# Shaping a nanobody to the strands and loops of an Hsp90 activator homologue

A protein surface rich in glycine and polar residues poses an awkward chemical problem. Glycine leaves the backbone accessible but offers no side chain to grip, while polar groups give up their water only at a cost. The site in this study was such a surface, formed by strands and neighbouring loops of an actinomycete protein, the Activator of Hsp90 ATPase homologue 1/2-like C-terminal domain-containing protein. The binder was a nanobody of 113 residues.

Target sequence: MSDQIPSEAPEATMDTAVRVSRQVSHPIDDVWKVLLTDEGTEALLGPGGKLGTKGQGWQADDGTHGVTRSFHAKEQIRFSWHRDQDAPATIVDLELAPVDDNTTKLEIVHDKLPVDADREWLSDRWTKALDRIADDAL

Starting nanobody: EVQLVESGGGVVQPGGSLRLSCVASRIFDDDTFIAWYRQTPGNQRDWLATIYSAGNTFYADSVKGRFTVSRDNAKNTVYLQMNSLRPEDTALYYCRDMLYQYWGQGTLVTVSS

Structure prediction before any mutation:
Amino acid sequence: MSDQIPSEAPEATMDTAVRVSRQVSHPIDDVWKVLLTDEGTEALLGPGGKLGTKGQGWQADDGTHGVTRSFHAKEQIRFSWHRDQDAPATIVDLELAPVDDNTTKLEIVHDKLPVDADREWLSDRWTKALDRIADDAL
Amino acid sequence: EVQLVESGGGVVQPGGSLRLSCVASRIFDDDTFIAWYRQTPGNQRDWLATIYSAGNTFYADSVKGRFTVSRDNAKNTVYLQMNSLRPEDTALYYCRDMLYQYWGQGTLVTVSS
């Protein structure tokens, strides 16, 4: 006789994504505007990486690449991400939320990671990306 | 299931040109991007070029300026135009659906005098 419930643990106790966030002292309209530019998306993705528009592929100088999936104005940018030409796709969401009229929270959620992903390296990479957006592009 | 079939390989003299085709069994959509690779005996497959759904392209340095990738969505086909071919371009050429990571069976290109 099989069990009546799924074998998986509740979602709240199993977090497979890398998550980093940063607050920036800029209104959400200003942050969003920067994230639509090549300079802003190069700050996000690293040198050579520029999101462009939906469906557009990008390749950064470090060999990472992906496809721009969607833009939800002042809420989210979603793109796929590959470590190199042979690596499988993963999914990255850059999420925006206003904290107040002059402060915006940026959060990167990197999901669909393979079990052997270097999560500390990815966390450091995305933290540095948010720092570049805050310090250099805004 | 996605199937990819490469064609257009053959024997050509140095300096010549060939156009390879990669026909997919599924309709290309907004998420589809296709890459070309090649392989010589005893070596790993080398990435050559990628074309994304928006039509933009990227090339490996070894082929930049000589090879051009293009796509025809109406025919579910990606092309690799190879110009100024050299003996070192002799290889088995593969296309790959980069979303689902499926390979074709390959088409042989031989460049010899």

Every structure described here, and every gain, loss or tie, was computed rather than measured. Residues are numbered sequentially along each chain, not by an antibody numbering scheme.

In the starting model, the binder's CDR2 loop lay against the target's Gly55 to Gln59 strand and reached His65 and Val67. The binder's CDR1 met target His65, Val67 and Arg69, while its framework and CDR3 touched the target loop carrying Gln85 and Asp86. Each variant was made from the best design so far, called the incumbent, and compared with it.

## Phenylalanine 58 to asparagine

Changing phenylalanine 58 to asparagine in CDR2 produced a variant that ranked far lower. The binder's ring had rested against target Gly57, Trp58 and Gln59, and with asparagine the complex could not be modelled with confidence. A small amide probably could not replace a broad, flat face covering the strand. The starting design remained the incumbent.

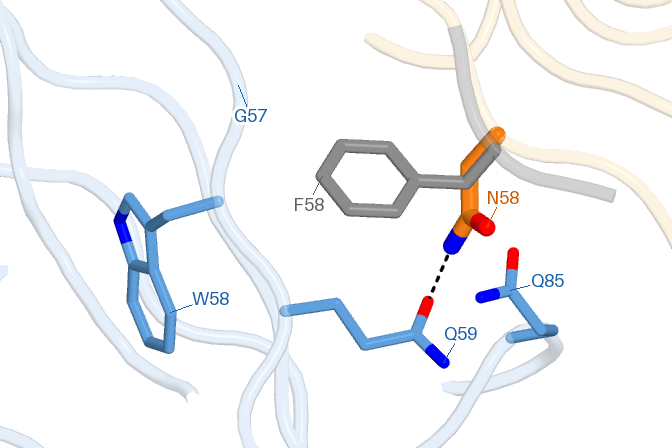
Binder phenylalanine 58 to asparagine is shown near target Gly57, Trp58, Gln59 and Gln85, with the old side chain gray, the new one orange and target residues blue. These views use one predicted model apiece and draw its polar contacts as dashes; a bond that most other predictions lack is treated as absent in the text.

## Asparagine 56 to glutamate

Predicted affinity fell sharply when asparagine 56, also in CDR2, was changed to glutamate. The binder's Asn56 had formed a hydrogen bond with the backbone of target Gly57, whereas the variant had no reliable bound arrangement. Glutamate is longer, charged and ordinarily unable to donate a hydrogen bond, any of which might have spoiled a close approach to the backbone. Asn56 was retained.

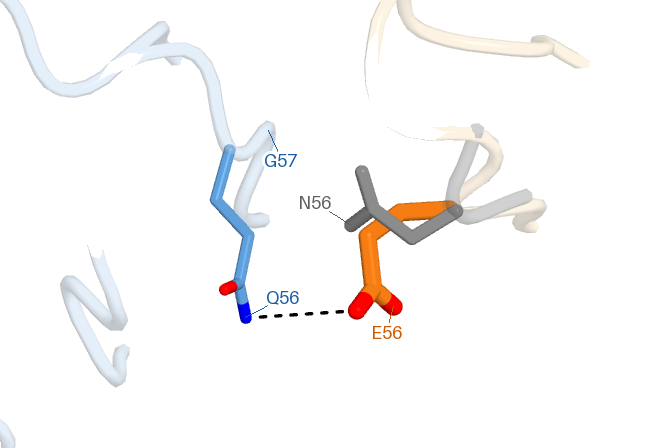
Binder asparagine 56 to glutamate is shown beside target Gln56 and Gly57.

## Aspartate 31 to phenylalanine and leucine 99 to glutamate

A variant combining aspartate 31 to phenylalanine in CDR1 with leucine 99 to glutamate in CDR3 outperformed the incumbent in silico. The binder's Asp31 had made a salt bridge with target Arg69. Phe31 instead lay against target Lys54, Val67 and Arg69. In CDR3, Leu99 had made no consistent contact, and Glu99 only grazed that arginine. The binder's Ser53 also exchanged its hydrogen bond to the backbone of target Gly55 for simple packing.

Lysine and arginine have hydrocarbon stems beneath their charged tips, so an aromatic ring could plausibly have gained more by covering them than aspartate did through an exposed ion pair. The contributions of the two mutations were not separated, however. Both were carried forward.

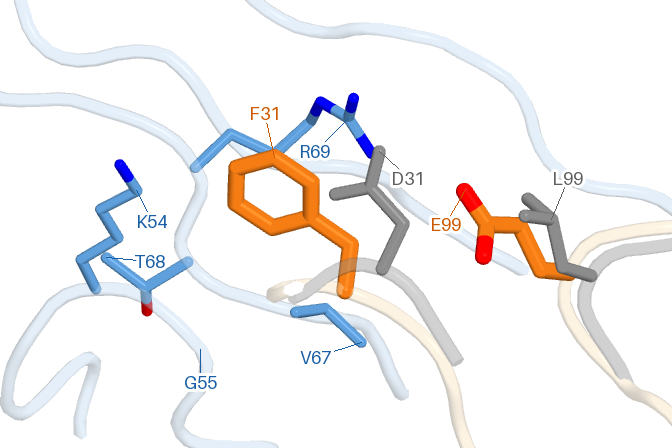
Binder aspartate 31 to phenylalanine and leucine 99 to glutamate are shown with target Lys54, Gly55, Val67, Thr68 and Arg69.

## Glutamine 101 to aspartate

The CDR3 mutation glutamine 101 to aspartate was predicted to be helpful. The binder's Gln101 had packed against target Pro88, but the shorter aspartate scarcely reached it. The contacts therefore did not explain the gain, which may have come from a change in charge or loop conformation. Asp101 joined the incumbent.

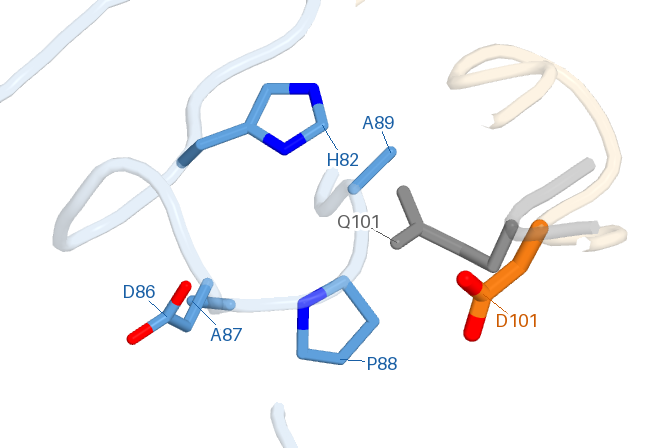
Binder glutamine 101 to aspartate is shown near target His82, Asp86, Ala87, Pro88 and Ala89.

## Glutamate 99 to glutamine

Changing glutamate 99 to glutamine left the ranking about the same. The binder's Glu99 had only brushed target Arg69, and its neutral counterpart made no lasting contact. The charge thus seemed to matter little at this stage, which hinted that Phe31 had supplied much of the earlier paired gain. The incumbent kept Glu99.

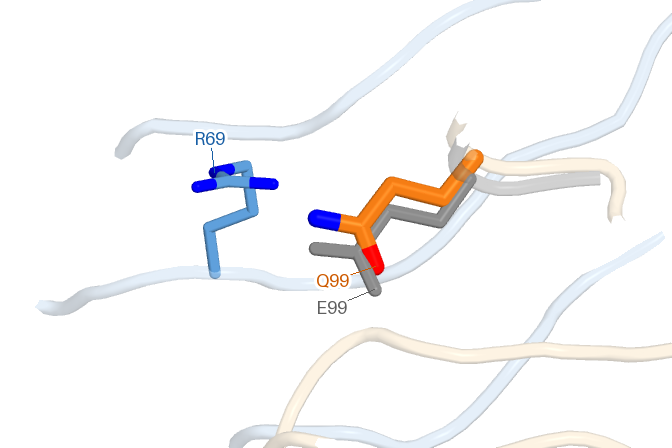
Binder glutamate 99 to glutamine is shown with target Arg69.

## Serine 53 to proline

With serine 53 changed to proline in CDR2, predicted affinity rose. The binder's serine had packed against target Gly55, and proline kept that contact while also reaching Val67. Because the serine's hydrogen bond had already disappeared, there was probably little to lose by removing its hydroxyl. Proline offered a nonpolar ring to the valine and may also have stiffened the loop. This variant became the incumbent.

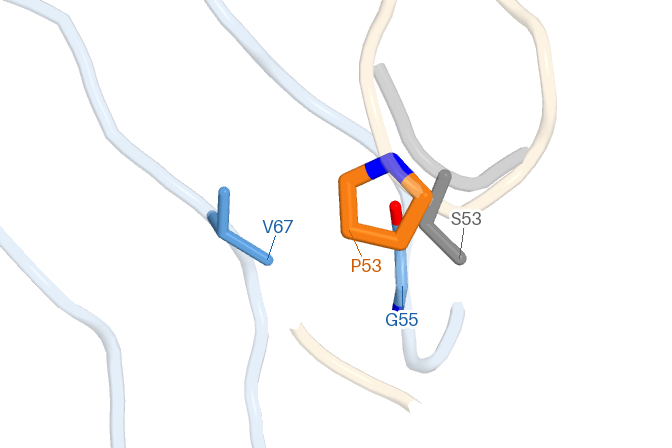
Binder serine 53 to proline is shown against target Gly55 and Val67.

## Phenylalanine 58 to tyrosine

The mutation phenylalanine 58 to tyrosine was predicted to be harmless, though it brought no clear benefit. Either ring lay against target Trp58 and Gln59. Small additions elsewhere, binder Phe33 against target His65 and binder Tyr52 against target Gln59, did not lift the ranking. Taken with the asparagine variant, this suggested that the ring mattered and an added hydroxyl did not. Phe58 stayed.

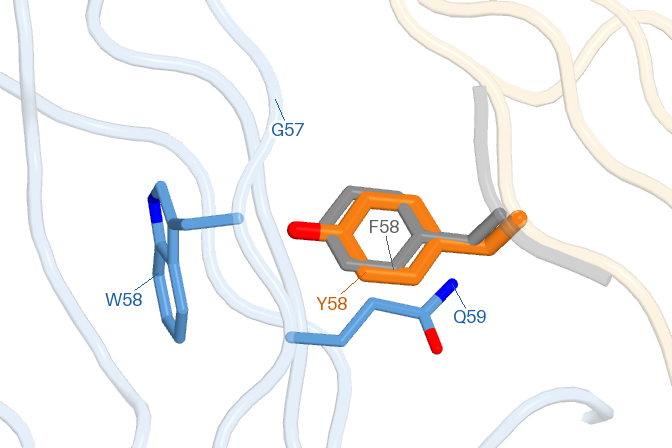
Binder phenylalanine 58 to tyrosine is shown over target Gly57, Trp58 and Gln59.

## Alanine 54 to glutamate and methionine 98 to glutamine

Together, alanine 54 to glutamate in CDR2 and methionine 98 to glutamine in CDR3 underperformed badly in silico. Like alanine, the binder's Glu54 packed against target Gly55 and Gln56 and kept a backbone-to-backbone hydrogen bond with Gly55. Gln98, like methionine, only skimmed target His65, His82, Gln85 and Ala89, adding a faint touch on Ala87. Elsewhere, binder Glu99 gained a salt bridge with target Arg69, while binder Asp30 lost its packing against target Lys54.

These modest shifts did not account for so large a decline. Both mutations put polar groups in place of nonpolar ones, which may have carried a desolvation cost, but neither could be blamed individually. Both were discarded.

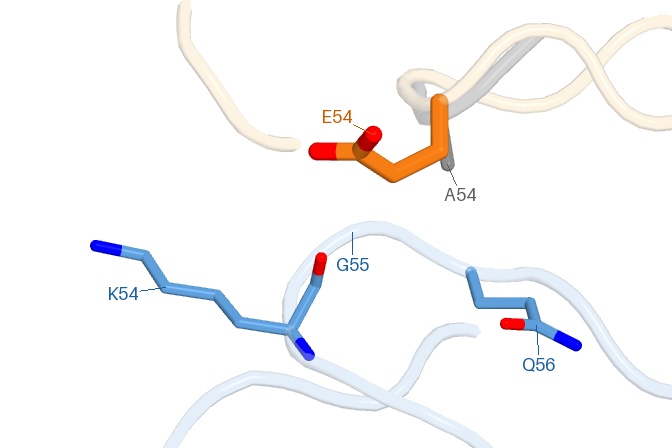
Binder alanine 54 to glutamate is shown beside target Lys54, Gly55 and Gln56.

## Arginine 96 to leucine

Changing arginine 96 to leucine in CDR3 was predicted to be very harmful. The binder's Arg96, initially in a salt bridge with target Asp86, was by now hydrogen bonded to that residue's backbone. The leucine variant could not be placed confidently on the target. Leucine has neither arginine's reach nor its hydrogen-bond donors, so an anchor to this loop was probably lost. Arg96 was kept.

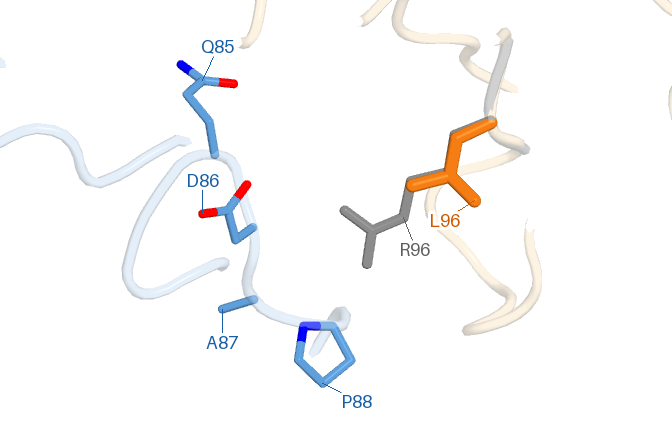
Binder arginine 96 to leucine is shown with target Gln85, Asp86, Ala87 and Pro88, the variant laid onto the earlier design's pose.

## Tyrosine 52 to phenylalanine

The variant with tyrosine 52 changed to phenylalanine in CDR2 ranked lower. The binder's ring still packed against target Gly57 and Val67, but the hydrogen bonds to target Gln59 and His65 vanished with the hydroxyl. A new contact between binder Phe58 and target Gly57 did not compensate. In contrast to position 58, the hydroxyl here had polar partners and appeared to be useful. The incumbent retained Tyr52.

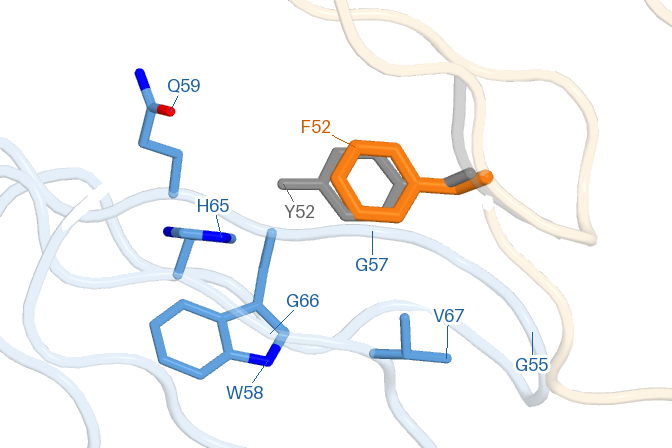
Binder tyrosine 52 to phenylalanine is shown among target Gly55, Gly57, Trp58, Gln59, His65, Gly66 and Val67.

## Alanine 54 to leucine

Changing alanine 54 to leucine raised the predicted affinity. The binder's Leu54 still packed against target Gly55 and Gln56, although the backbone hydrogen bond to Gly55 was lost. Packing also appeared between binder Phe33 and target His65, binder Tyr52 and target Gln59, and binder Met98 and target His82.

The larger nonpolar side chain may have covered the strand better and let the binder settle more closely elsewhere. The result also suggested that size alone had not been the trouble in the variant containing Glu54. Leu54 was carried forward.

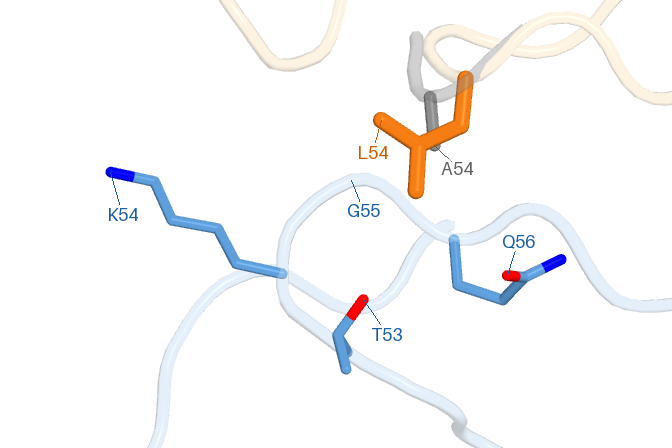
Binder alanine 54 to leucine is shown near target Thr53, Lys54, Gly55 and Gln56.

## Tyrosine 52 to leucine and phenylalanine 58 to aspartate

Pairing tyrosine 52 to leucine with phenylalanine 58 to aspartate sent the ranking far lower. The binder's Tyr52 had covered target Gly57, Gln59 and Val67 and hydrogen bonded to Gln59 and His65, while its Phe58 had leaned on target Gln59. Without these rings, no dependable model of the complex emerged. The loss agreed with the earlier single mutations at both positions, though it could not be divided between them. The incumbent was unchanged.

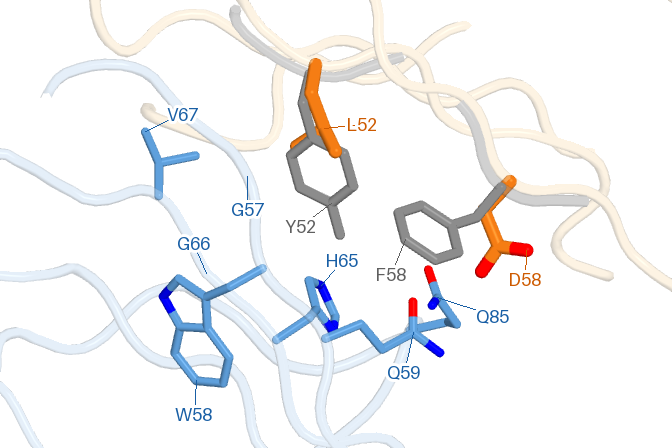
Binder tyrosine 52 to leucine and phenylalanine 58 to aspartate are shown with target Gly57, Trp58, Gln59, His65, Gly66, Val67 and Gln85.

## Phenylalanine 33 to tryptophan and threonine 50 to serine

Predicted affinity dropped steeply with phenylalanine 33 to tryptophan in CDR1 and threonine 50 to serine in CDR2. The binder's Trp33 met the same target residues as phenylalanine had, His65, Val67 and His82, and Ser50 remained only marginally in touch with target Gln85.

The differences lay elsewhere. The binder's Trp47 lost its hydrogen bond to target Gln85, and its Tyr52 and Met98 stopped packing against target Gln59 and His82 respectively, although its Leu54 gained a backbone hydrogen bond with target Gly55. The bulkier indole may have pushed the surfaces out of register, or the missing threonine methyl may have supported its neighbours. Neither mutation was tested alone, and neither was kept.

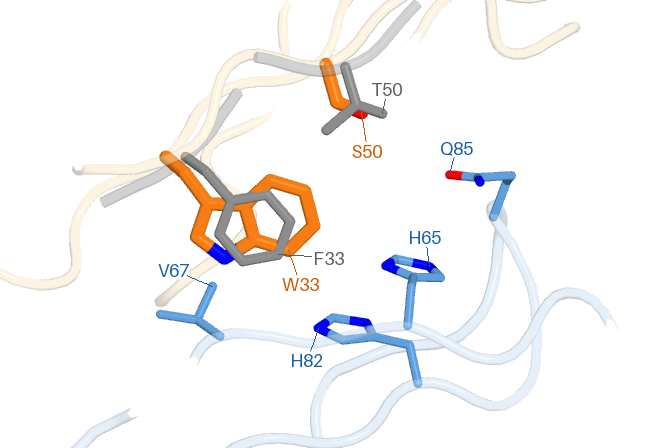
Binder phenylalanine 33 to tryptophan and threonine 50 to serine are shown near target His65, Val67, His82 and Gln85.

## Arginine 96 to histidine

The variant carrying arginine 96 to histidine ranked far below the incumbent. The binder's hydrogen bond to the backbone of target Asp86 disappeared, His96 found no persistent partner, and binder Met98 lost its packing against target His82. Histidine can donate hydrogen bonds, but it is shorter than arginine and usually uncharged. Together with the leucine variant, this pointed to a need for reach, positive charge or both. Arg96 again stayed.

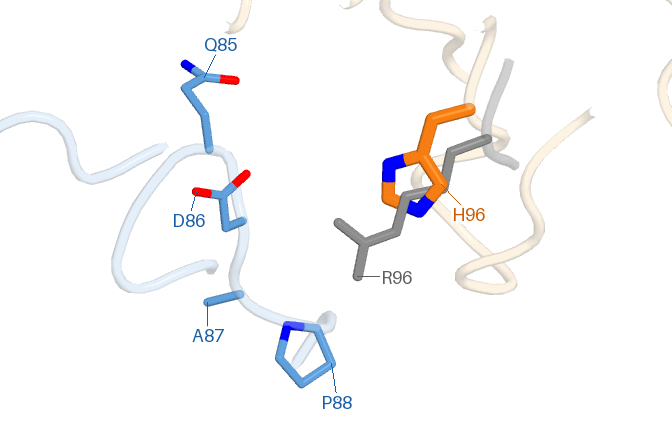
Binder arginine 96 to histidine is shown beside target Gln85, Asp86, Ala87 and Pro88.

## Phenylalanine 31 to tryptophan

Changing phenylalanine 31 to tryptophan underperformed in silico. The binder's Phe31 had lain against both Lys54 and Arg69 of the target, whereas Trp31 contacted only the arginine. The salt bridge that binder Glu99 had by then formed with that arginine was also lost. The larger ring probably fitted this spot less well and may have disturbed the arginine's position. Phe31 was retained.

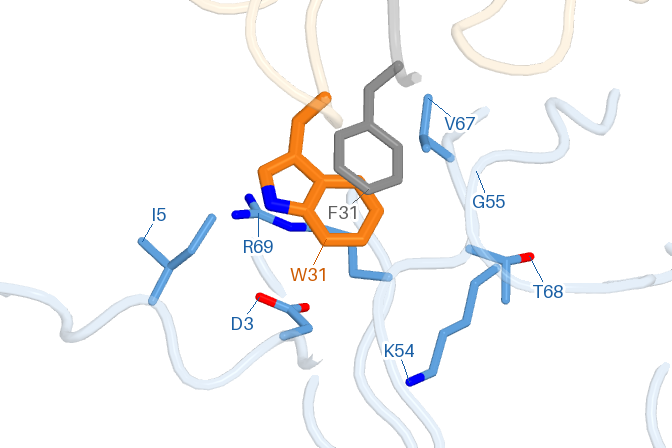
Binder phenylalanine 31 to tryptophan is shown with target Asp3, Ile5, Lys54, Gly55, Val67, Thr68 and Arg69.

## The resulting design

The best design overall was the incumbent established by alanine 54 to leucine. It differed from the starting nanobody in carrying Phe31, Pro53, Leu54, Glu99 and Asp101. It ranked far higher than the start, and its interface was predicted with confidence.

Final nanobody: EVQLVESGGGVVQPGGSLRLSCVASRIFDDFTFIAWYRQTPGNQRDWLATIYPLGNTFYADSVKGRFTVSRDNAKNTVYLQMNSLRPEDTALYYCRDMEYDYWGQGTLVTVSS

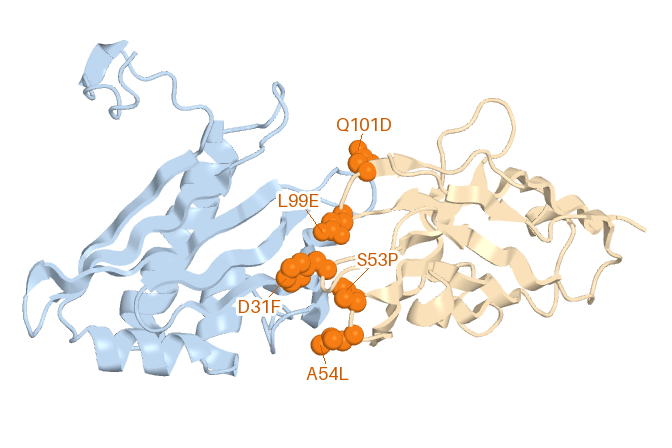
The whole final complex is shown with the target pale blue, the binder pale orange and the side chains that differ from the start as orange spheres.

## What this target wants from a binder

Along the target's glycine-bearing strand, the predictions favored nonpolar cover combined with well-placed hydrogen bonds. In the binder's CDR2, this meant tyrosine at 52, its hydroxyl reaching target Gln59 and His65, and either phenylalanine or tyrosine at 58. Asparagine at 56 suited the backbone of target Gly57, while proline at 53 and leucine at 54 covered the region around target Gly55.

In CDR1, the models favored phenylalanine at 31 against target Lys54 and Arg69, with the binder's Phe33 lying over target His65, Val67 and His82. At the target's Gln85 and Asp86 loop, they strongly favored arginine at binder position 96, accompanied by framework Tyr37 and Trp47, which were never varied. Aspartate was preferred to glutamine at binder position 101 for reasons that remained unclear. Binder Asp30 and Glu99 formed salt bridges with target Lys54 and Arg69 respectively, although the charge at 99 had seemed dispensable when tested.

The predictions argued against removing the binder's ring at 58 or its hydroxyl at 52, placing glutamate at 56, replacing Arg96 with leucine or histidine, and enlarging Phe31 to tryptophan. They also disfavored Glu54 with Gln98, and Trp33 with Ser50, although those judgments applied only to the pairs.